# Varying a nanobody against bacterial 4-hydroxybenzoyl-CoA thioesterase

The starting design was a 119-residue nanobody that sat across two helical stretches and an adjoining loop of a bacterial 4-hydroxybenzoyl-CoA thioesterase. All structures and binding outcomes here were computed, and none was checked by experiment.

Target sequence: MSEPRPQPGRRADFLHFHAIPTRWMDNDVYGHVNNVVYYSWFDTAVNHYLVQQGALDIEHGEVIGLVIETQCNYFASVAFPDLIEVGVRVAHLGRSSVRYELGIFKAGEESAAARGHFVHVYVDRASRRPVALPEALRAALMPLTLLMPG

Starting nanobody: ELQLVESGGGLVQAGGSLTVSCAASGFALSNYMTGWSRQAPGKERELVAAILILGILTYADTVKGRFTISRDNAKNTLYLQMNSLKPEDTAMYYCAKYQYNSGGEKNYWGQGTQVTVSG

Co-folded model of the target and the binder:
């Protein structure tokens, strides 16, 4: 069997949402948000959630996340002045790694305009060897591993 | 000074129910991620349930549907209602304050309360 084609999916596929207004300068010369901006939205949604939960110590944390993989598929265009909502789910929560899945939704639309993922590996800041997630980080991510009913 | 004092542990038969509680002092439970972890002999400590800062409840898969975490803010007390208990639930249950946002990991643990499920 060939691999299934990527599908946009629906809001119900995601467990946390963060709203981000598009900016005037997000549009490229073709009148739509440039694809590199989508990755900034993924990072913003995930890290904003972790900060809100008290689960991210940027400056002094002894355990840091390194991105080892990222990917995005595009299904519909987004443009200023759209309001977007980034859906977040954790597809895999390992001892030292996390795979986030993300969806970009225009406000009021059920199908995603884009979907992607990234993988963090958490390492000791000094040695760069993989280590267990801090317990606060694991606890913050656990509810994002649950499937939504229906 | 921060204190977390667990109580309510004991011996219970399989299929039974038990509530453990945790009295907190020195901080408001509602301002932090707080919850319950457990450690059985010879095993690593594992998160059982927590209330996140934004009010989201989380449960380990092994206890979901059987355990309920709750909090009484006026009494500054955290509860874990455990139903349909199994021998595998036997462990020391620790109340915890979890934090990783200022000066590294700053988890704080109580002394624990033993839950033993027989039969």

Numbering runs sequentially along each chain and follows no antibody scheme. The binder's CDR2 lay against target Gln53, Ala139, Ala140 and Pro143, with framework Leu47 on target Ala139 and Met142. CDR3 followed the target from Gly54 to Val63 and also reached Pro134 to Ala136. Substitutions are always in the binder, and "the reference" means the best design up to that point.

## 1. Ile53 to Leu and Leu54 to Phe

This variant's predicted affinity stayed about level with the start, which remained the reference. In CDR2, Leu53 kept isoleucine's packing and backbone hydrogen bond to target Gln53. Phe54 still lay on target Gln52 but lost its contacts with Gln53, at no evident net cost.

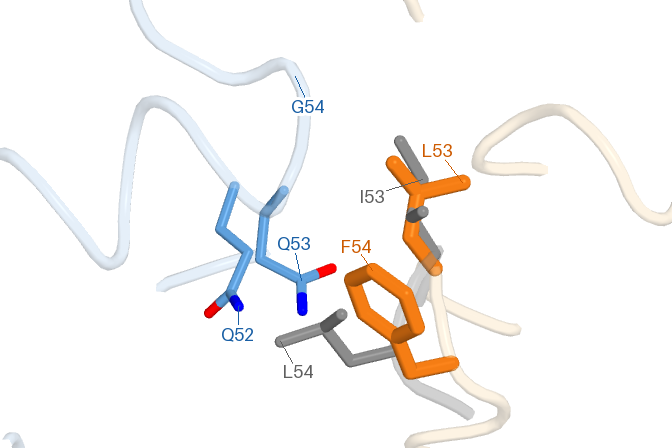
Ile53 to Leu and Leu54 to Phe beside target Gln52, Gln53 and Gly54, with old side chains gray, new ones orange and target residues blue. Dashes in these pictures mark polar contacts in a single prediction; the description keeps to bonds found in a majority of the models.

## 2. Met33 to Val and Thr58 to Ser

Relative to the reference, this pair made the modelled interaction stronger, and both substitutions were carried forward. In CDR1, Met33 had touched target Gln53, Ala136 and Ala140, whereas the shorter valine met target Gly54. In CDR2, Ser58 kept threonine's contact with target Pro143, added packing against Ala139 and hydrogen-bonded to that alanine's backbone.

Smaller side chains may have let the surfaces settle together, although binder residues 53 and 54 lost their backbone hydrogen bonds to target Gln53. Neither substitution was tested alone.

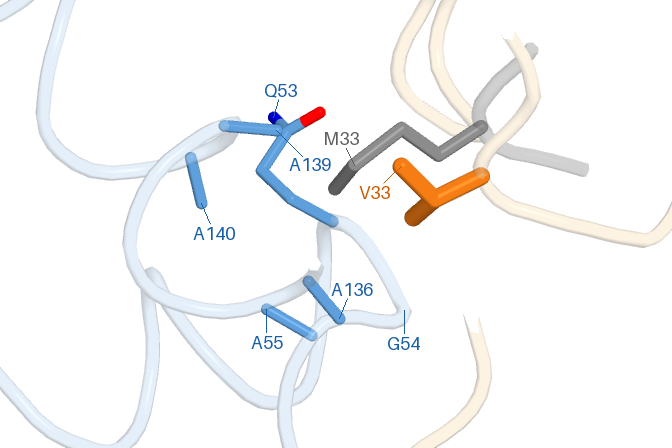
Met33 to Val among target Gln53, Gly54, Ala136 and Ala140.

## 3. Ser58 to Met and Ser102 to Gln

Computed against the reference, the outcome was strongly negative for binding. No reliable pose emerged, so the new contacts were unknown. Methionine lacks the hydroxyl with which Ser58 bonded to target Ala139, a plausible cause, but enlarging CDR3 Ser102 beside target His60 may also have mattered.

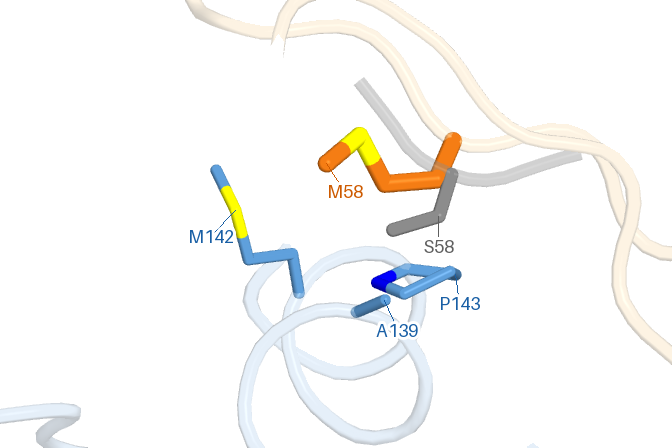
Ser58 to Met near target Ala139, Met142 and Pro143.

## 4. Tyr100 to Pro

With proline in place, predicted binding was greatly enhanced, and this variant became the reference. In CDR3, Tyr100 had reached target Leu56, Val63, Pro134 and Leu137 and hydrogen-bonded to the Val63 backbone. Proline instead rested against target Ala55, Leu56 and Asp57.

The neighbours adjusted too. Binder Asn101 gained hydrogen bonds to the backbone of target Asp57 and Glu62, and binder Leu54 recovered its bond to target Gln53, while binder Glu105 let go of target Pro134 and Glu135. Proline restricts the backbone, so it may have favored a CDR3 shape that paired better with the target loop.

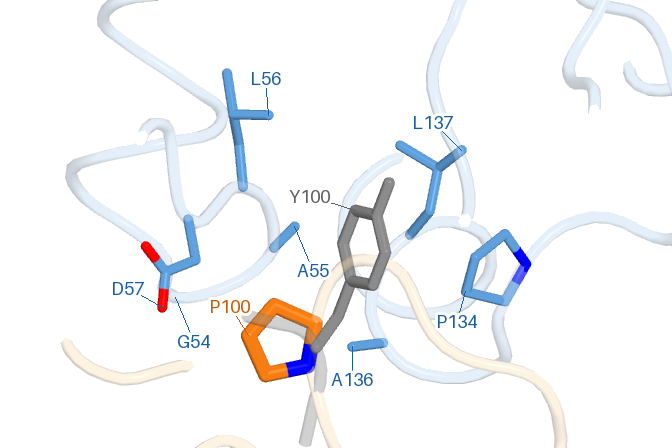
Tyr100 to Pro with target Ala55, Leu56, Asp57, Pro134 and Leu137.

## 5. Leu57 to Ile and Ser102 to Met

The expected affinity was roughly that of the reference, so neither substitution was kept. CDR2 position 57 only grazed target Pro143 with either side chain. Ser102 had skimmed target Val63 and Pro134, and methionine now leaned on target Glu62. That added contact brought no apparent benefit.

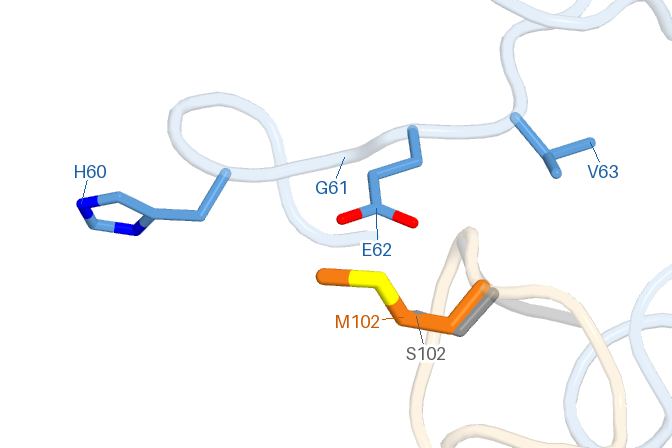
Ser102 to Met alongside target His60 through Val63.

## 6. Leu52 to Tyr and Ser58 to Asp

Compared with the reference, these CDR2 substitutions made the predicted interaction much weaker. The binder could not be placed with confidence. Leu52 had nestled against target Gln53, Ala139 and Ala140, where tyrosine may have been too bulky. Aspartate would also be a poor stand-in for Ser58 as a hydrogen-bond donor to target Ala139.

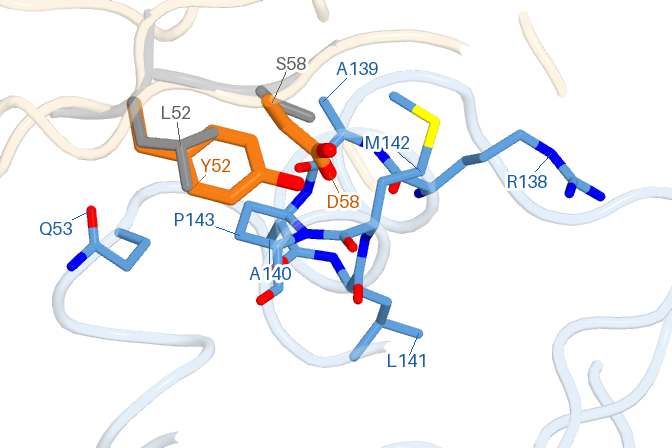
Leu52 to Tyr and Ser58 to Asp laid onto the earlier design's pose, near target Gln53, Ala139, Ala140 and Pro143.

## 7. Ser58 to Gln and Asn101 to Asp

The computed effect on binding was sharply negative against the reference, and no trustworthy pose was found. In CDR3, Asn101 had hydrogen-bonded to the backbone of target Asp57, Glu62 and Val63. Aspartate has a similar shape but lacks the amide donor and would bring negative charge to an acidic loop. The longer glutamine could equally have disrupted the fit of position 58 at target Ala139.

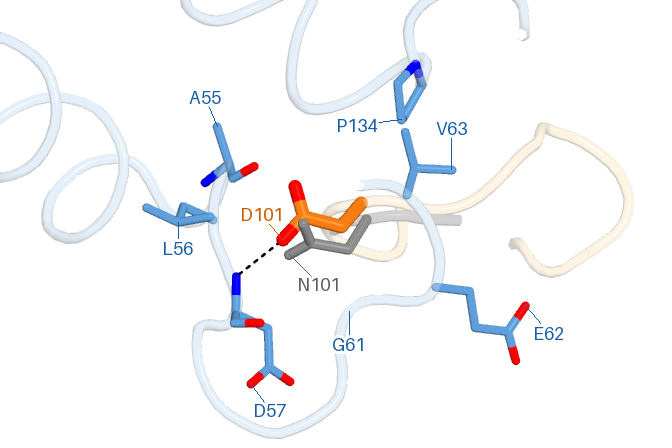
Asn101 to Asp with target Asp57, Gly61, Glu62 and Val63.

## 8. Leu52 to Phe

With this substitution alone, modelled binding was reduced from the reference level. Phenylalanine kept leucine's partners, target Gln53, Ala139 and Ala140, and added Ala136. In the framework, however, Leu47 lost target Arg138 and Met142, and binder Glu44 lost a salt bridge to target Arg95. Accommodating the ring apparently shifted the binder, and new contacts elsewhere did not compensate.

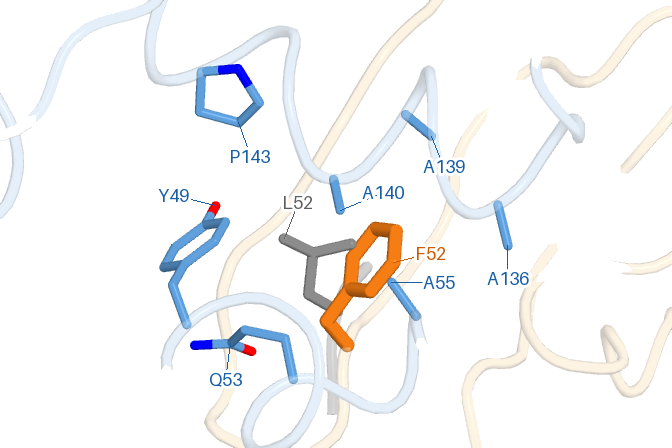
Leu52 to Phe among target Gln53, Ala136, Ala139 and Ala140.

## 9. Leu52 to Arg

This variant's predicted affinity sank far below the reference. Arginine still lay on target Ala139 and Ala140 and made hydrogen bonds to target Tyr49, Gln53 and the Ala139 backbone. Meanwhile, binder Ile53 and Leu54 lost their backbone hydrogen bonds to target Gln53. The long, charged side chain probably found its partners at the expense of how CDR2 was seated.

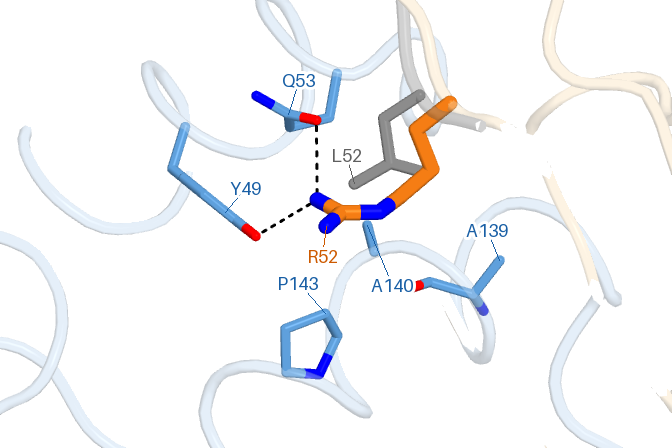
Leu52 to Arg with target Tyr49, Gln53, Ala139 and Ala140.

## 10. Leu52 to Trp and Lys106 to Arg

Relative to the reference, the pair left the computed interaction far weaker, with no dependable pose. Lys106 in CDR3 had only brushed target Glu62, and arginine preserves its charge. Crowding by tryptophan against target Ala139 and Ala140 therefore seemed the likelier cause, consistent with the phenylalanine result.

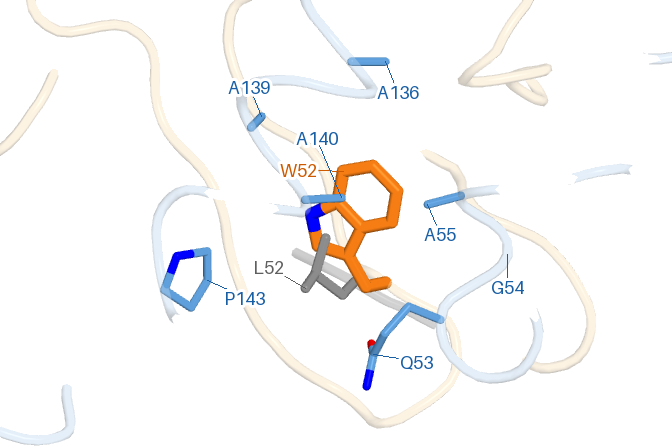
Leu52 to Trp near target Gln53, Ala136, Ala139 and Ala140.

## 11. Leu52 to Gln and Ile53 to Asn

Set against the reference, the prediction was heavily negative for binding. Binder Gln52 retained leucine's packing partners and added a hydrogen bond to the backbone of target Ala139. Binder Asn53, though, lost isoleucine's backbone pairing with target Gln53 and its contact with Gly54, and binder Leu54 also came away from target Gln53. As with arginine, a new polar bond accompanied a loosened CDR2, although either substitution could have been responsible here.

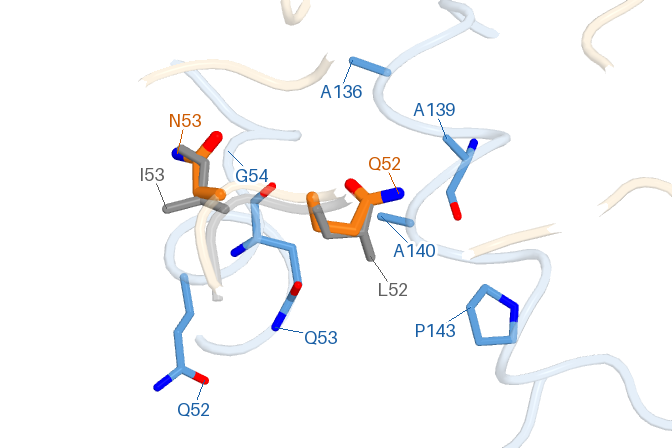
Leu52 to Gln and Ile53 to Asn beside target Gln53, Gly54, Ala139 and Ala140.

## 12. Ala50 to Tyr and Asn101 to Arg

With both applied, expected binding fell far short of the reference, and the complex could not be modelled convincingly. CDR2 Ala50 had been in marginal contact with target Ala139, perhaps with no room for a ring. Arginine probably could not reproduce the short-range bonds from Asn101 to the backbone of target Asp57 and Val63.

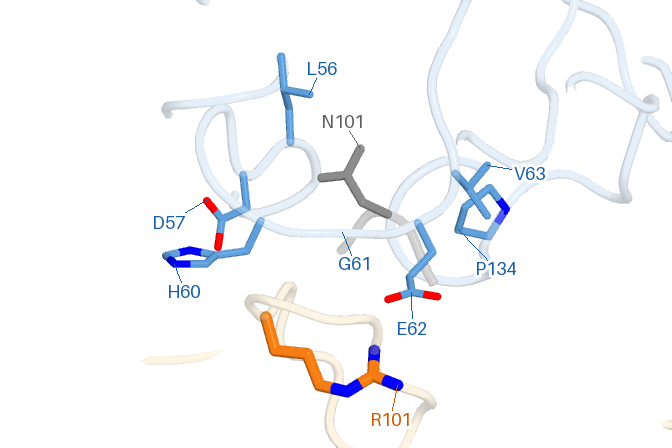
Asn101 to Arg laid onto the earlier design's pose, near target Asp57, Glu62 and Val63.

## 13. Gly104 to Pro

The variant's computed affinity stayed about level, and the reference was unchanged. Glycine and proline both made only glancing contact with target Glu135. This part of CDR3 seemed to tolerate a stiffer backbone without profiting from it.

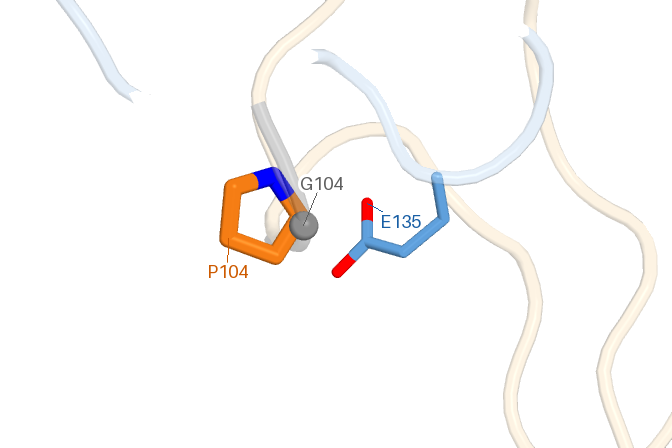
Gly104 to Pro next to target Glu135.

## 14. Ile53 to Val and Gly104 to Pro

Together these made the predicted interaction stronger than the reference, and both were carried forward. Val53 kept isoleucine's backbone pairing with target Gln53 and its packing against Gln53 and Gly54, while binder Pro104 remained at the fringe of target Glu135.

Since proline alone had been neutral, the gain pointed to valine, either by itself or in combination with it. The contacts did not explain why.

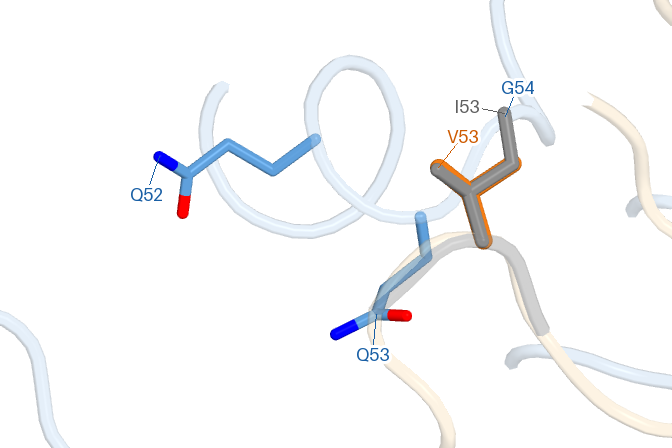
Ile53 to Val beside target Gln52, Gln53 and Gly54.

## 15. Ser58 to Leu and Ser102 to Asn

Computed against the new reference, the outcome was strongly negative for binding. Leu58 touched target Ala139 and Met142 but gave up serine's hydrogen bond and its contact with target Pro143. Binder Leu47 lost target Arg138 and Met142, suggesting that the larger residue had displaced it. Asn102 gained a hydrogen bond to the backbone of target Glu62, which serine had scarcely reached, but its own effect could not be separated.

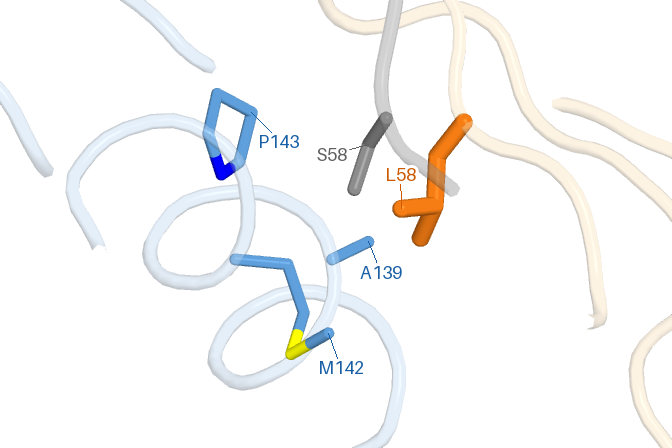
Ser58 to Leu near target Ala139, Met142 and Pro143.

## 16. Pro100 to Thr and Ser102 to Val

With these CDR3 substitutions, predicted binding was reduced, and the reference stood. Thr100 kept target Ala55 and Leu56 but lost proline's contact with Asp57, and binder Gly103 lost a backbone hydrogen bond to target Glu62. Val102 remained as peripheral as serine. This fitted the idea that proline shaped the loop, without isolating it.

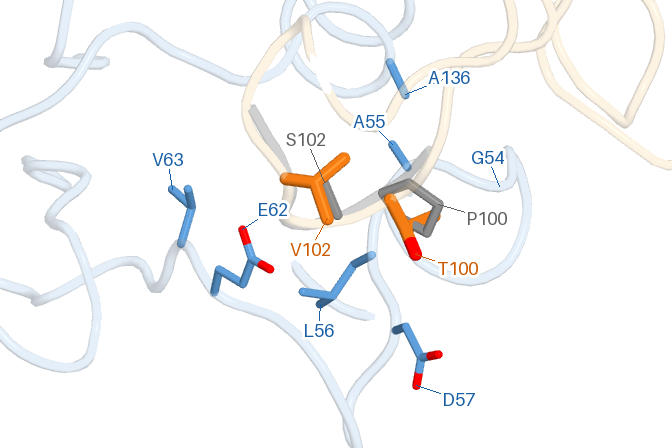
Pro100 to Thr and Ser102 to Val with target Ala55, Leu56, Asp57, Glu62 and Val63.

## The resulting design and what the target wants

Variant 14 was the best overall, with predicted binding far better than the start. It carried Met33 to Val, Ile53 to Val, Thr58 to Ser, Tyr100 to Pro and Gly104 to Pro.

Final nanobody: ELQLVESGGGLVQAGGSLTVSCAASGFALSNYVTGWSRQAPGKERELVAAILVLGILSYADTVKGRFTISRDNAKNTLYLQMNSLKPEDTAMYYCAKYQPNSGPEKNYWGQGTQVTVSG

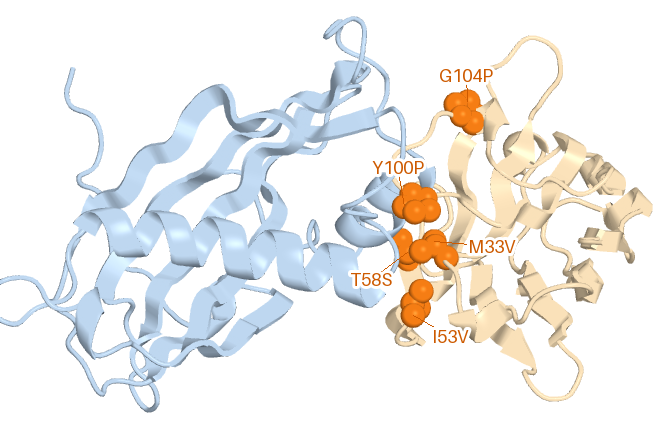
The whole final complex, with the target pale blue, the binder pale orange and side chains that differ from the start as orange spheres.

Against the target's helices, the predictions favored compact side chains. These were binder Leu52 on target Gln53, Ala139 and Ala140, binder Val53 pairing backbones with target Gln53, and the combination of binder Val33 with a small hydrogen-bond donor, Ser58, at target Ala139. Framework Leu47 supported this patch on target Arg138 and Met142. Along the target loop, they favored a rigid Pro100 in the binder followed by a short, neutral amide, Asn101, bonding to the target's backbone. Binder positions 54, 57, 102 and 104 each tolerated at least one replacement.

The predictions argued against aromatic or charged residues at binder position 52. Glutamine there, larger residues at 58 and replacements for Asn101 also fared badly, though only paired substitutions tested them. Extra side-chain contacts generally did not pay when they came with a loosened CDR2 or lost framework packing.